# Side-chain replacements in a minibinder against WD repeat domain-containing protein 83

The target was WD repeat domain-containing protein 83 from flowering plants (Mesangiospermae), and the sequence used may represent a single domain.

Target sequence: MSSAAQQLPRTESRTLSGHEGAVLAVRFNHDGKYCLSCGKDRTVRLWNPHTGAHVKTYKSHGREVRDVNASSDNAKLVSCGGDKQIFYWDVASGKVIRKFRGHNSEVNSVKFNEHNTVVLSAGYDRSVRAFDCRSQSSDPIQTIDTFQDSVMSVNVTNTEIIAGSVDGTVRTFDIRMGRETVDNLGHPVNCISLSNDRNCLLANCLDSTVRLLDKYYHNFLWTWSNIEKFEIGQS

Starting minibinder, 84 residues: GLELELDFSSDDPAENVENAIKTFKEYLEKADSLEDLEKLKEGATEAMDYAFEEGLSQEALDDVFDEFMPILLEANRKIQKLES

This is the structural model for those sequences.
Amino acid sequence: MSSAAQQLPRTESRTLSGHEGAVLAVRFNHDGKYCLSCGKDRTVRLWNPHTGAHVKTYKSHGREVRDVNASSDNAKLVSCGGDKQIFYWDVASGKVIRKFRGHNSEVNSVKFNEHNTVVLSAGYDRSVRAFDCRSQSSDPIQTIDTFQDSVMSVNVTNTEIIAGSVDGTVRTFDIRMGRETVDNLGHPVNCISLSNDRNCLLANCLDSTVRLLDKYYHNFLWTWSNIEKFEIGQS
Amino acid sequence: GLELELDFSSDDPAENVENAIKTFKEYLEKADSLEDLEKLKEGATEAMDYAFEEGLSQEALDDVFDEFMPILLEANRKIQKLES
């Protein structure tokens, strides 16, 4: 077993103000030099977090923006929200290149794959959808609709699409084989993350626990729980 | 059925993979049977294995895998439609 020293940040930050209303997501771009934010004011904003400068605003959503992410080359961004829309933007011009369509309810999560060939989205309509960034089509190239409740978080590797749902499951779709694996955590899943070696999955659940899954054996390795009492009404 | 032929004759492995991807995209447009779509998936696996065996860097392999992703997702969608 190899170990690497993890360096946690000392939690020093600048305040970036300009959104009118709740901020729903904040994402760093690929190289960490810029920050994207989105929220209830229906905008996406680009910031230089080092200087605190507001660089650009992206405005087209008709309702709150729930998630945003930049492509690894920083040339494009994708946003989603309560208006059921997924906008694919040119960062430099601020123009919408395309609207990815197909979700029939609010979209909670949106992500590029590493080399920006595919956009993944997860929605309240209980689906994950995939879109080809290089095609002229705005329709999904694949839909995963086996979830029984809202899909809150989506992630992607070179070989797998992984998503967590309020139905208490994490589902892994093997892109090569077209097969689905289900890990039933028994509690609504809010967010998922992958380990660097992609052998383990962290799942943040609404019962105030974080669960670590070994993807090879589909077993719980660890469960961490908050020692504080669970609060009703927190999301 | 529809024929799929991959040409790995170049001495530049990256070029062979790029040509294979173009071939797969053209094949996918015409493929409309389970047999055709399974041949595409098998061929894509062979091309990705070739890239790995030829010792492309990890960054290049990740790029190759991501280039195949939309092709494989569309193939899976067509298979699902035929089986439903």
């Amino acid at each position: 077993m190899s170990s690497a020293a993890q360096q946690l940040p000392r939690t020093e930050s600048r305040t970036l103000s300009g959104h009118e209303g709740a901020v729903l997501a904040v994402r760093f771009n690929h190289d960490g030099k810029y920050c994207l934010s989105c929220g209830k004011d229906r905008t996406v904003r680009l910031w230089n977090p080092h200087t605190g400068a507001h660089v650009k605003t992206y405005k087209s959503h008709g309702r709150e923006v729930r998630d945003v992410n930049a492509s690894s080359d920083n040339a494009k961004l994708v946003s989603c929200g309560g208006d059921k829309q997924i906008f694919y933007w040119d960062v430099a011009s601020g123009k919408v290149i395309r609207k990815f369509r197909g979700h029939n309810s609010e979209v909670n999560s949106v992500k590029f794959n590493e080399h920006n060939t595919v956009v993944l989205s997860a929605g309240y309509d209980r689906s994950v959808r995939a879109f080809d960034c290089r095609s002229q089509s705005s329709d999904p190239i694949q839909t995963i609709d086996t979830f029984q409740d809202s899909v809150m978080s989506v992630n992607v590797t070179n070989t797998e699409i992984i998503a967590g749902s309020v139905d208490g499951t994490v589902r892994t779709f093997d892109i090569r084989m077209g097969r689905e694996t289900v890990d039933n955590l028994g509690h609504p899943v809010n967010c998922i993350s992958l380990s660097n070696d992609r052998n383990c999955l962290l799942a943040n659940c609404l019962d105030s626990t974080v669960r670590l899954l070994d993807k090879y054996y589909h077993n719980f390795l660890w469960t961490w729980s908050n020692i504080e009492k669970f609060e009703i009404g927190q999301s | 059925g529809l024929e799929l032929e991959l040409d790995f004759s170049s001495d530049d492995p990256a070029e062979n993979v790029e040509n294979a991807i173009k071939t797969f995209k053209e094949y996918l447009e015409k493929a409309d049977s389970l047999e055709d779509l399974e041949k595409l998936k098998e061929g894509a696996t062979e091309a990705m294995d070739y890239a790995f065996e030829e010792g492309l860097s990890q960054e290049a392999l990740d790029d190759v895998f991501d280039e195949f992703m939309p092709i494989l997702l569309e193939a899976n969608r067509k298979i699902q439609k035929l089986e439903s």

The site combined strand residues of the target, including V118, I141 and V156, with loops bearing H115, N158, I175 and R176. The starting binder met it mainly through helix 3, with further contacts from helix 2. All structures and outcomes here came from computation, and none was measured experimentally. Each trial altered the best design so far, called the incumbent.

1. F65A was predicted to be helpful. In helix 3, the binder's F65 had rested against target N158, whereas alanine only grazed target N158 and R176. The aromatic ring was apparently dispensable beside this polar loop, although the contacts did not show why removing it helped. A65 was carried forward.

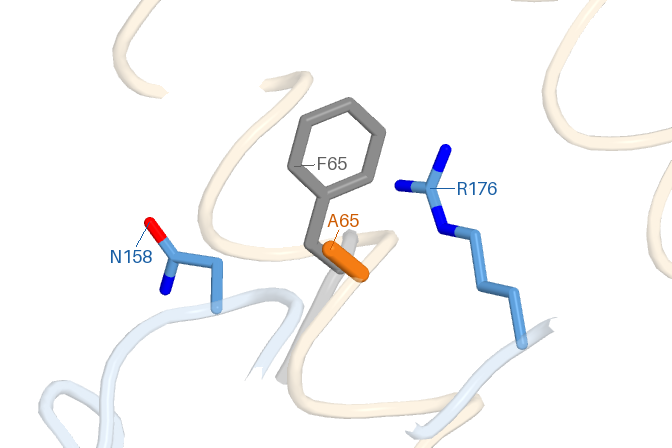
F65A beside target N158 and R176, with the old side chain in gray, the new one in orange and target residues in blue. The close-ups each come from a single predicted structure, whose polar contacts are dashed; the discussion ignores those that don't recur across predictions.

2. A65S/L73Q/R77H was predicted to be very harmful. The binder's L73 had nestled among target V118, I141, Q142, F173 and I175, while its R77 lay against Q142 and its A65 made only glancing contact. The variant could not be placed reliably. Putting polar glutamine into a largely hydrophobic patch was a plausible cause, though it was not tested alone. The incumbent stayed.

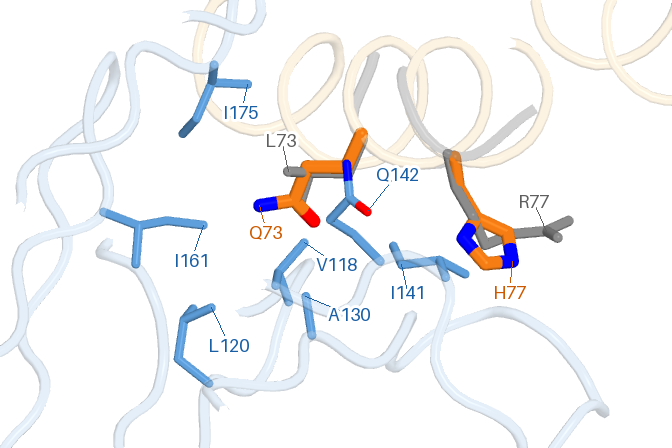
L73Q and R77H overlaid on the incumbent's pose, near target V118, I141, Q142 and I175.

3. For K41Q/D63G/L73F, the prediction was again strongly harmful, and the incumbent was kept. The binder's K41, in helix 2, had skimmed the target loop around R176, and its D63, in helix 3, had leaned on target H115. No dependable pose emerged afterward. Phenylalanine preserved the hydrophobic character of position 73 but may have been too bulky, and glycine may have loosened the helix.

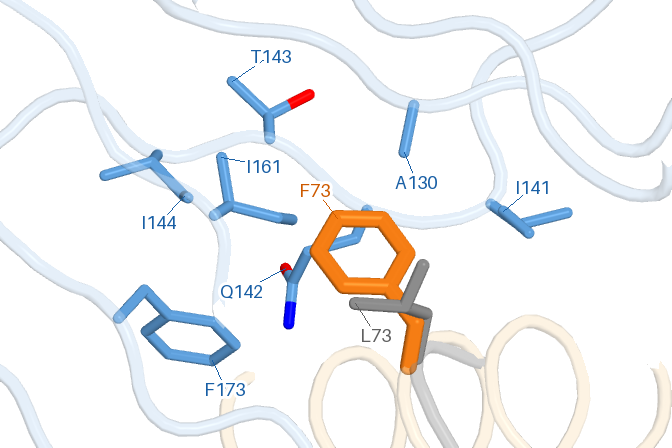
L73F overlaid on the incumbent's pose, near target I141, Q142, I161 and F173.

4. M69F/E74D was predicted to do great harm and was dropped. The binder's M69 had fitted among target N113, V118, V156, N158 and I175. In the variant the pose shifted, F69 lay against target L212 and W222, and binder D62, D63 and D66 lost packing contacts. D74 also lacked the faint contact that E74 had made with target I141. A rigid ring may have been unable to follow the path of flexible methionine.

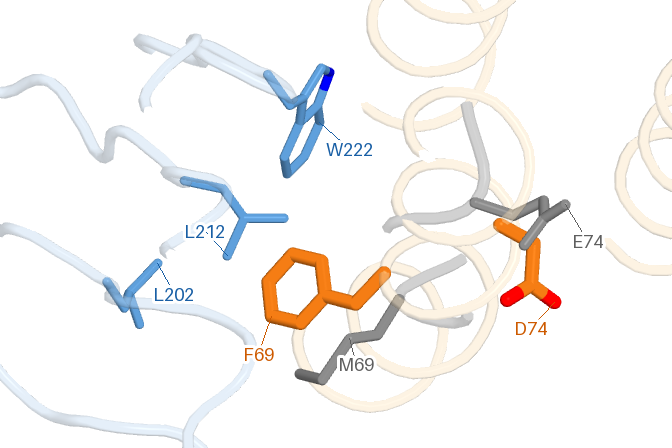
M69F and E74D with the two binders superimposed, near target L202, L212 and W222.

5. The pair D63E/P70L was predicted to be severely harmful, leaving the incumbent in place. The binder's P70 had sat against target T117, V118 and D132, and its D63 against target H115. Both replacements were larger, and the variant had no trustworthy placement. Proline usually disfavors helices, but here its compact ring, or the local backbone shape it imposed, may have suited the surface.

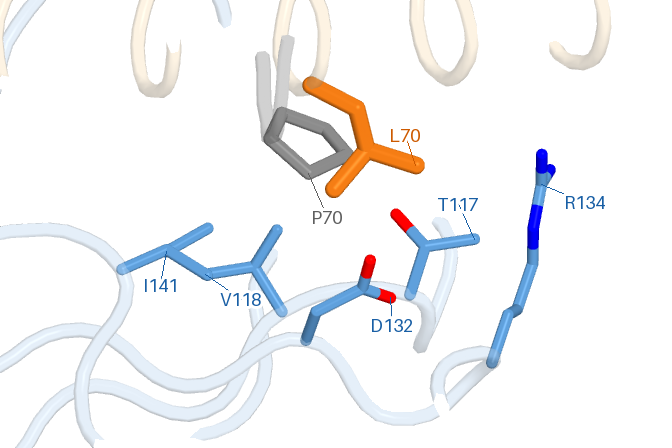
P70L beside target T117, V118, D132 and R134.

6. D62N/L73F/Q80M was also predicted to be very harmful and was discarded. The binder's D62 had touched target N158 near E114, and its Q80 had brushed target Q142 and T143. The new contacts were too uncertain to read. L73F had now fared badly with different companions, which suggested, without isolating it, that the patch around target V118 and I141 preferred leucine's shape.

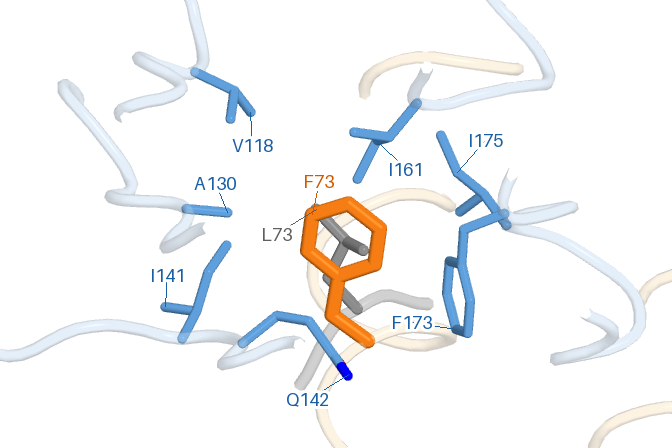
L73F among target V118, I141, F173 and I175.

7. F52Y/D62N/E74K was predicted to help, and the variant became the incumbent. The binder's N62 still lay on target N158 but no longer held a negative charge near target E114. Where E74 had hardly reached target I141, K74 packed against it and formed a salt bridge with target D132. Position 52, in helix 2, had no lasting contact before or after. A better charge match to these acidic residues was the likely explanation, though the credit could not be divided.

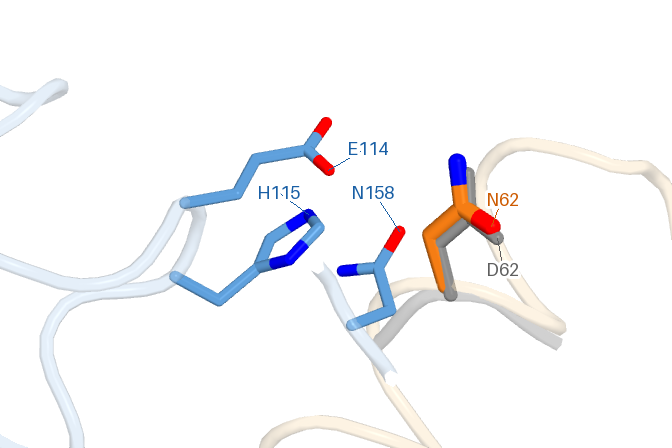
D62N beside target E114, H115 and N158.

8. E42D/L56Y/A65M was predicted to be helpful, and all three replacements were kept. In helix 2, binder D42 made a salt bridge with target R176 that E42 had lacked. R176 also gained hydrogen bonds from binder T45 and, at its backbone, from binder N76, while losing contact with binder M48. M65 lay on target N158 as alanine had in the incumbent, and loop position 56 stayed out of steady contact. The added polar bonds may have accounted for the gain.

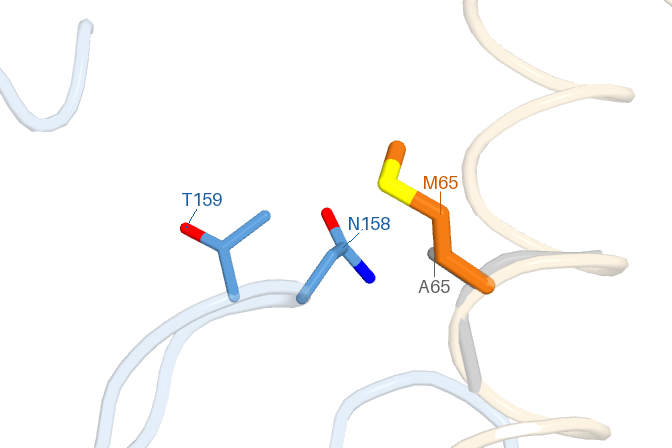
A65M beside target N158 and T159.

9. With D63P/D66T/N76E, the predicted effect was highly harmful, so the incumbent stood. The binder's D66 had hydrogen-bonded to the backbone of target E114 and H115, and also to H115, N158 and T117. Its N76 had bonded to the backbone of target I175 and R176. The variant found no convincing pose. Either set of bonds could have been disrupted, and proline at 63 could have distorted helix 3.

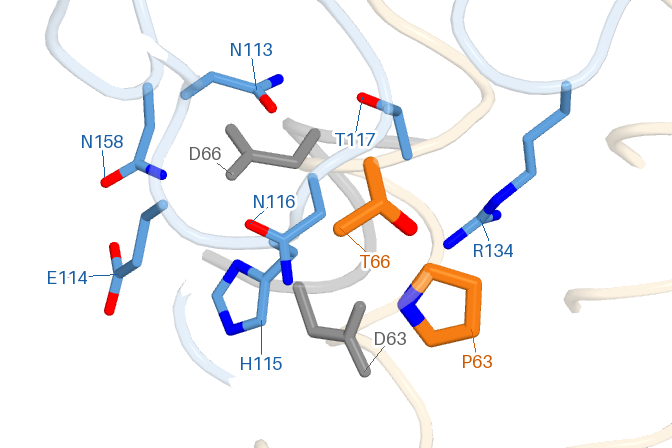
D66T and D63P overlaid on the incumbent's pose, near target N113, E114, H115 and N158.

10. K41E/D63S/K74R was predicted to be very harmful and was not adopted. The binder's K41 had hydrogen-bonded to the backbone of target R176, its D63 had touched H115, and its K74 had paired with D132. The variant lay differently, with E41 against target L221, S63 grazing target A5 and L8, and R74 unengaged. Glutamate's side chain cannot donate a hydrogen bond as lysine's does, which may have contributed.

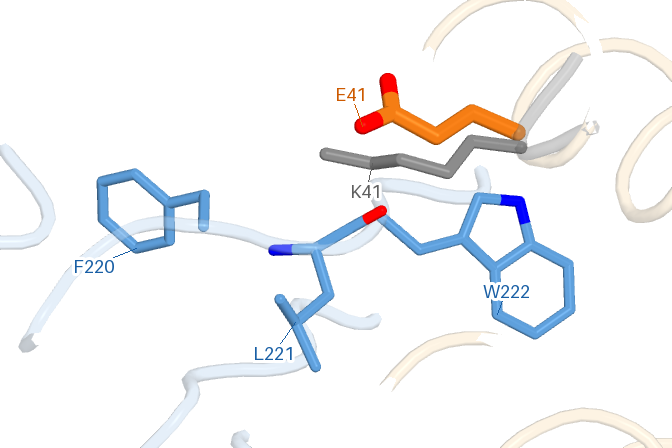
K41E with the two binders superimposed, near target F220, L221 and W222.

11. For K22E/T45L/D66K, the predicted harm was again large, and the incumbent remained. The binder moved to another pose, where K66 merely brushed target S3 and L45 met target W222 and W224. Position 22, in helix 1, made no steady contact in either design. The loss plausibly reflected the removal of D66's hydrogen bonds to the target's H115 loop and of T45's bond to target R176.

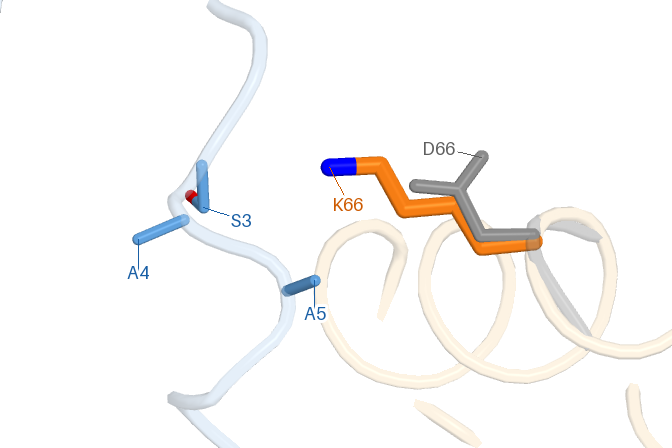
D66K with the two binders superimposed, near target S3, A4 and A5.

12. E67K/M69K/R77F was predicted to be strongly harmful and was set aside. The binder's E67 had formed a salt bridge with target R134, and its R77 had lain on target Q142. With no reliable new pose, the causes could only be inferred. K67 would have faced a like charge, and K69 would have brought a charge among target V118, V156 and I175, where methionine had fitted.

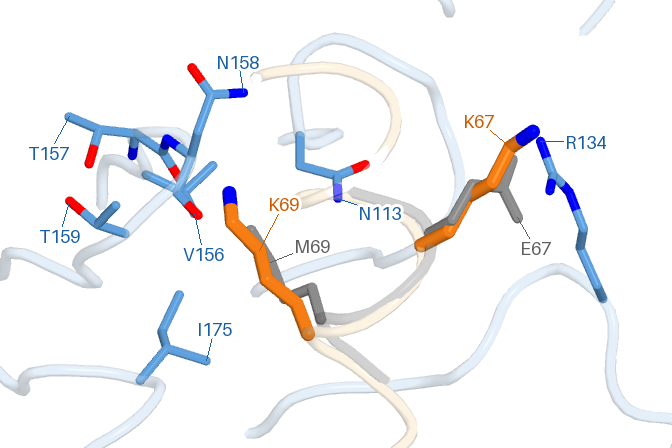
M69K and E67K overlaid on the incumbent's pose, near target N113, R134, V156 and I175.

13. L34I/A44V was predicted to be helpful and was carried forward. Neither of these helix 2 positions touched the target consistently, before or after, so the contacts did not explain the gain. Altered packing within the binder was one possibility.

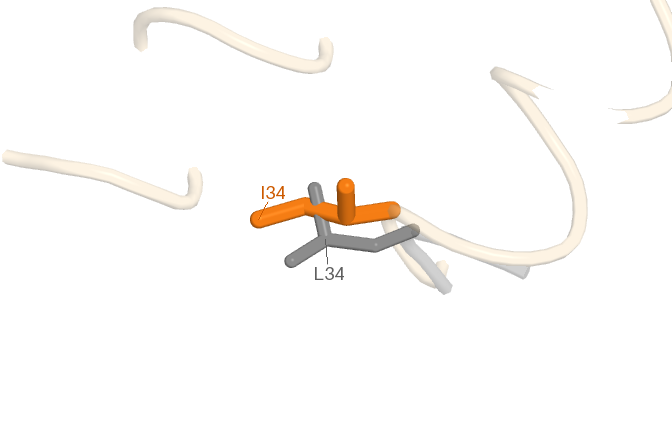
L34I, with no target residue near enough to be drawn.

14. L40F/N62P/N76L was predicted to do severe harm, and the incumbent was retained. The binder's L40 had made no steady target contact, its N62 had touched target N158, and its N76 had bonded to the backbone of target I175 and R176. The variant's placement was uncertain. Leucine lacks the amide needed for such side-chain bonds, and proline may have strained helix 3.

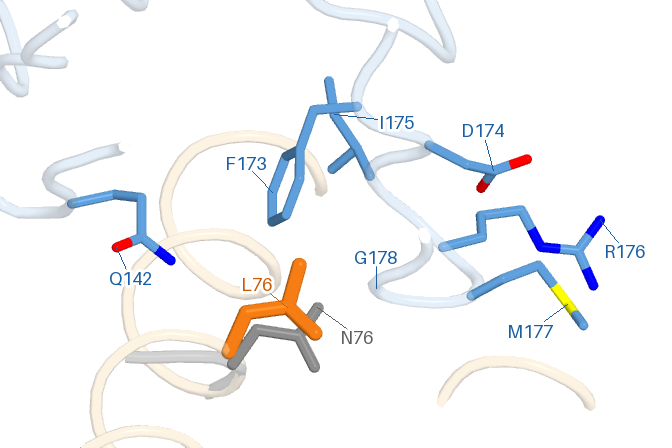
N76L beside target I175, R176, M177 and G178.

15. D63V/M69A/Q80K was predicted to be very harmful and was not kept. In a different pose, binder V63 lost the contact with target H115, A69 met target L212, and K80 lay on target Y217, where Q80 had grazed Q142, T143 and F173. Alanine was probably too small to fill methionine's place beside target V118 and V156, though the other replacements may have shared responsibility.

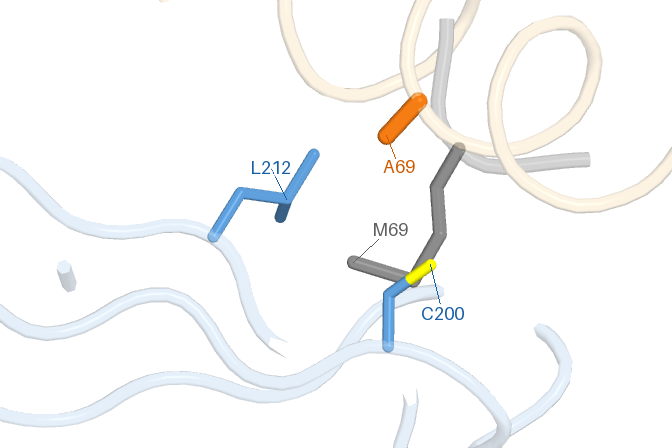
M69A with the two binders superimposed, near target C200 and L212.

The best design was the incumbent from trial 13, which differed from the start by L34I/E42D/A44V/F52Y/L56Y/D62N/F65M/E74K. It was predicted to be far better than the starting binder, and its interface was modelled with confidence.

Final sequence: GLELELDFSSDDPAENVENAIKTFKEYLEKADSIEDLEKLKDGVTEAMDYAYEEGYSQEALNDVMDEFMPILLKANRKIQKLES

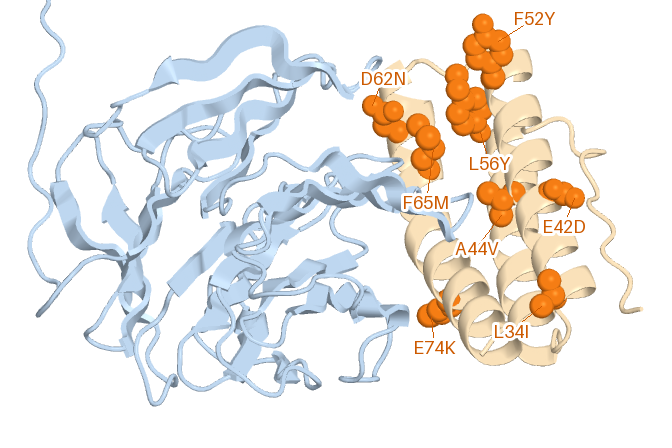
The final complex, with the target in pale blue, the binder in pale orange and side chains that differ from the start as orange spheres.

The predictions favored a binder whose helix 3 laid flexible M69, compact P70 and aliphatic L72 and L73 across the hydrophobic surface around target V118, I141, V156 and I175. Hydrogen-bonding side chains flanked this core: binder D66 at the target's H115 loop, and binder K41, T45 and N76 at its R176 loop. The favored charges paired binder E67 with target R134 and binder K74 with target D132, with neutral N62 near the acidic E114 loop. Binder position 65 accepted alanine or methionine, and the salt bridge from D42 did not persist in the final model.

The predictions disfavored variants that put an aromatic, charged or tiny residue at binder position 69, glutamine or phenylalanine at 73, leucine at 70, or proline at 62 or 63. They also disfavored those that replaced D66 or N76, or reversed the charge at 41 or 67. Every variant that altered D63 fared poorly too. Because all these replacements came in combinations, each warning remained an inference about the individual position.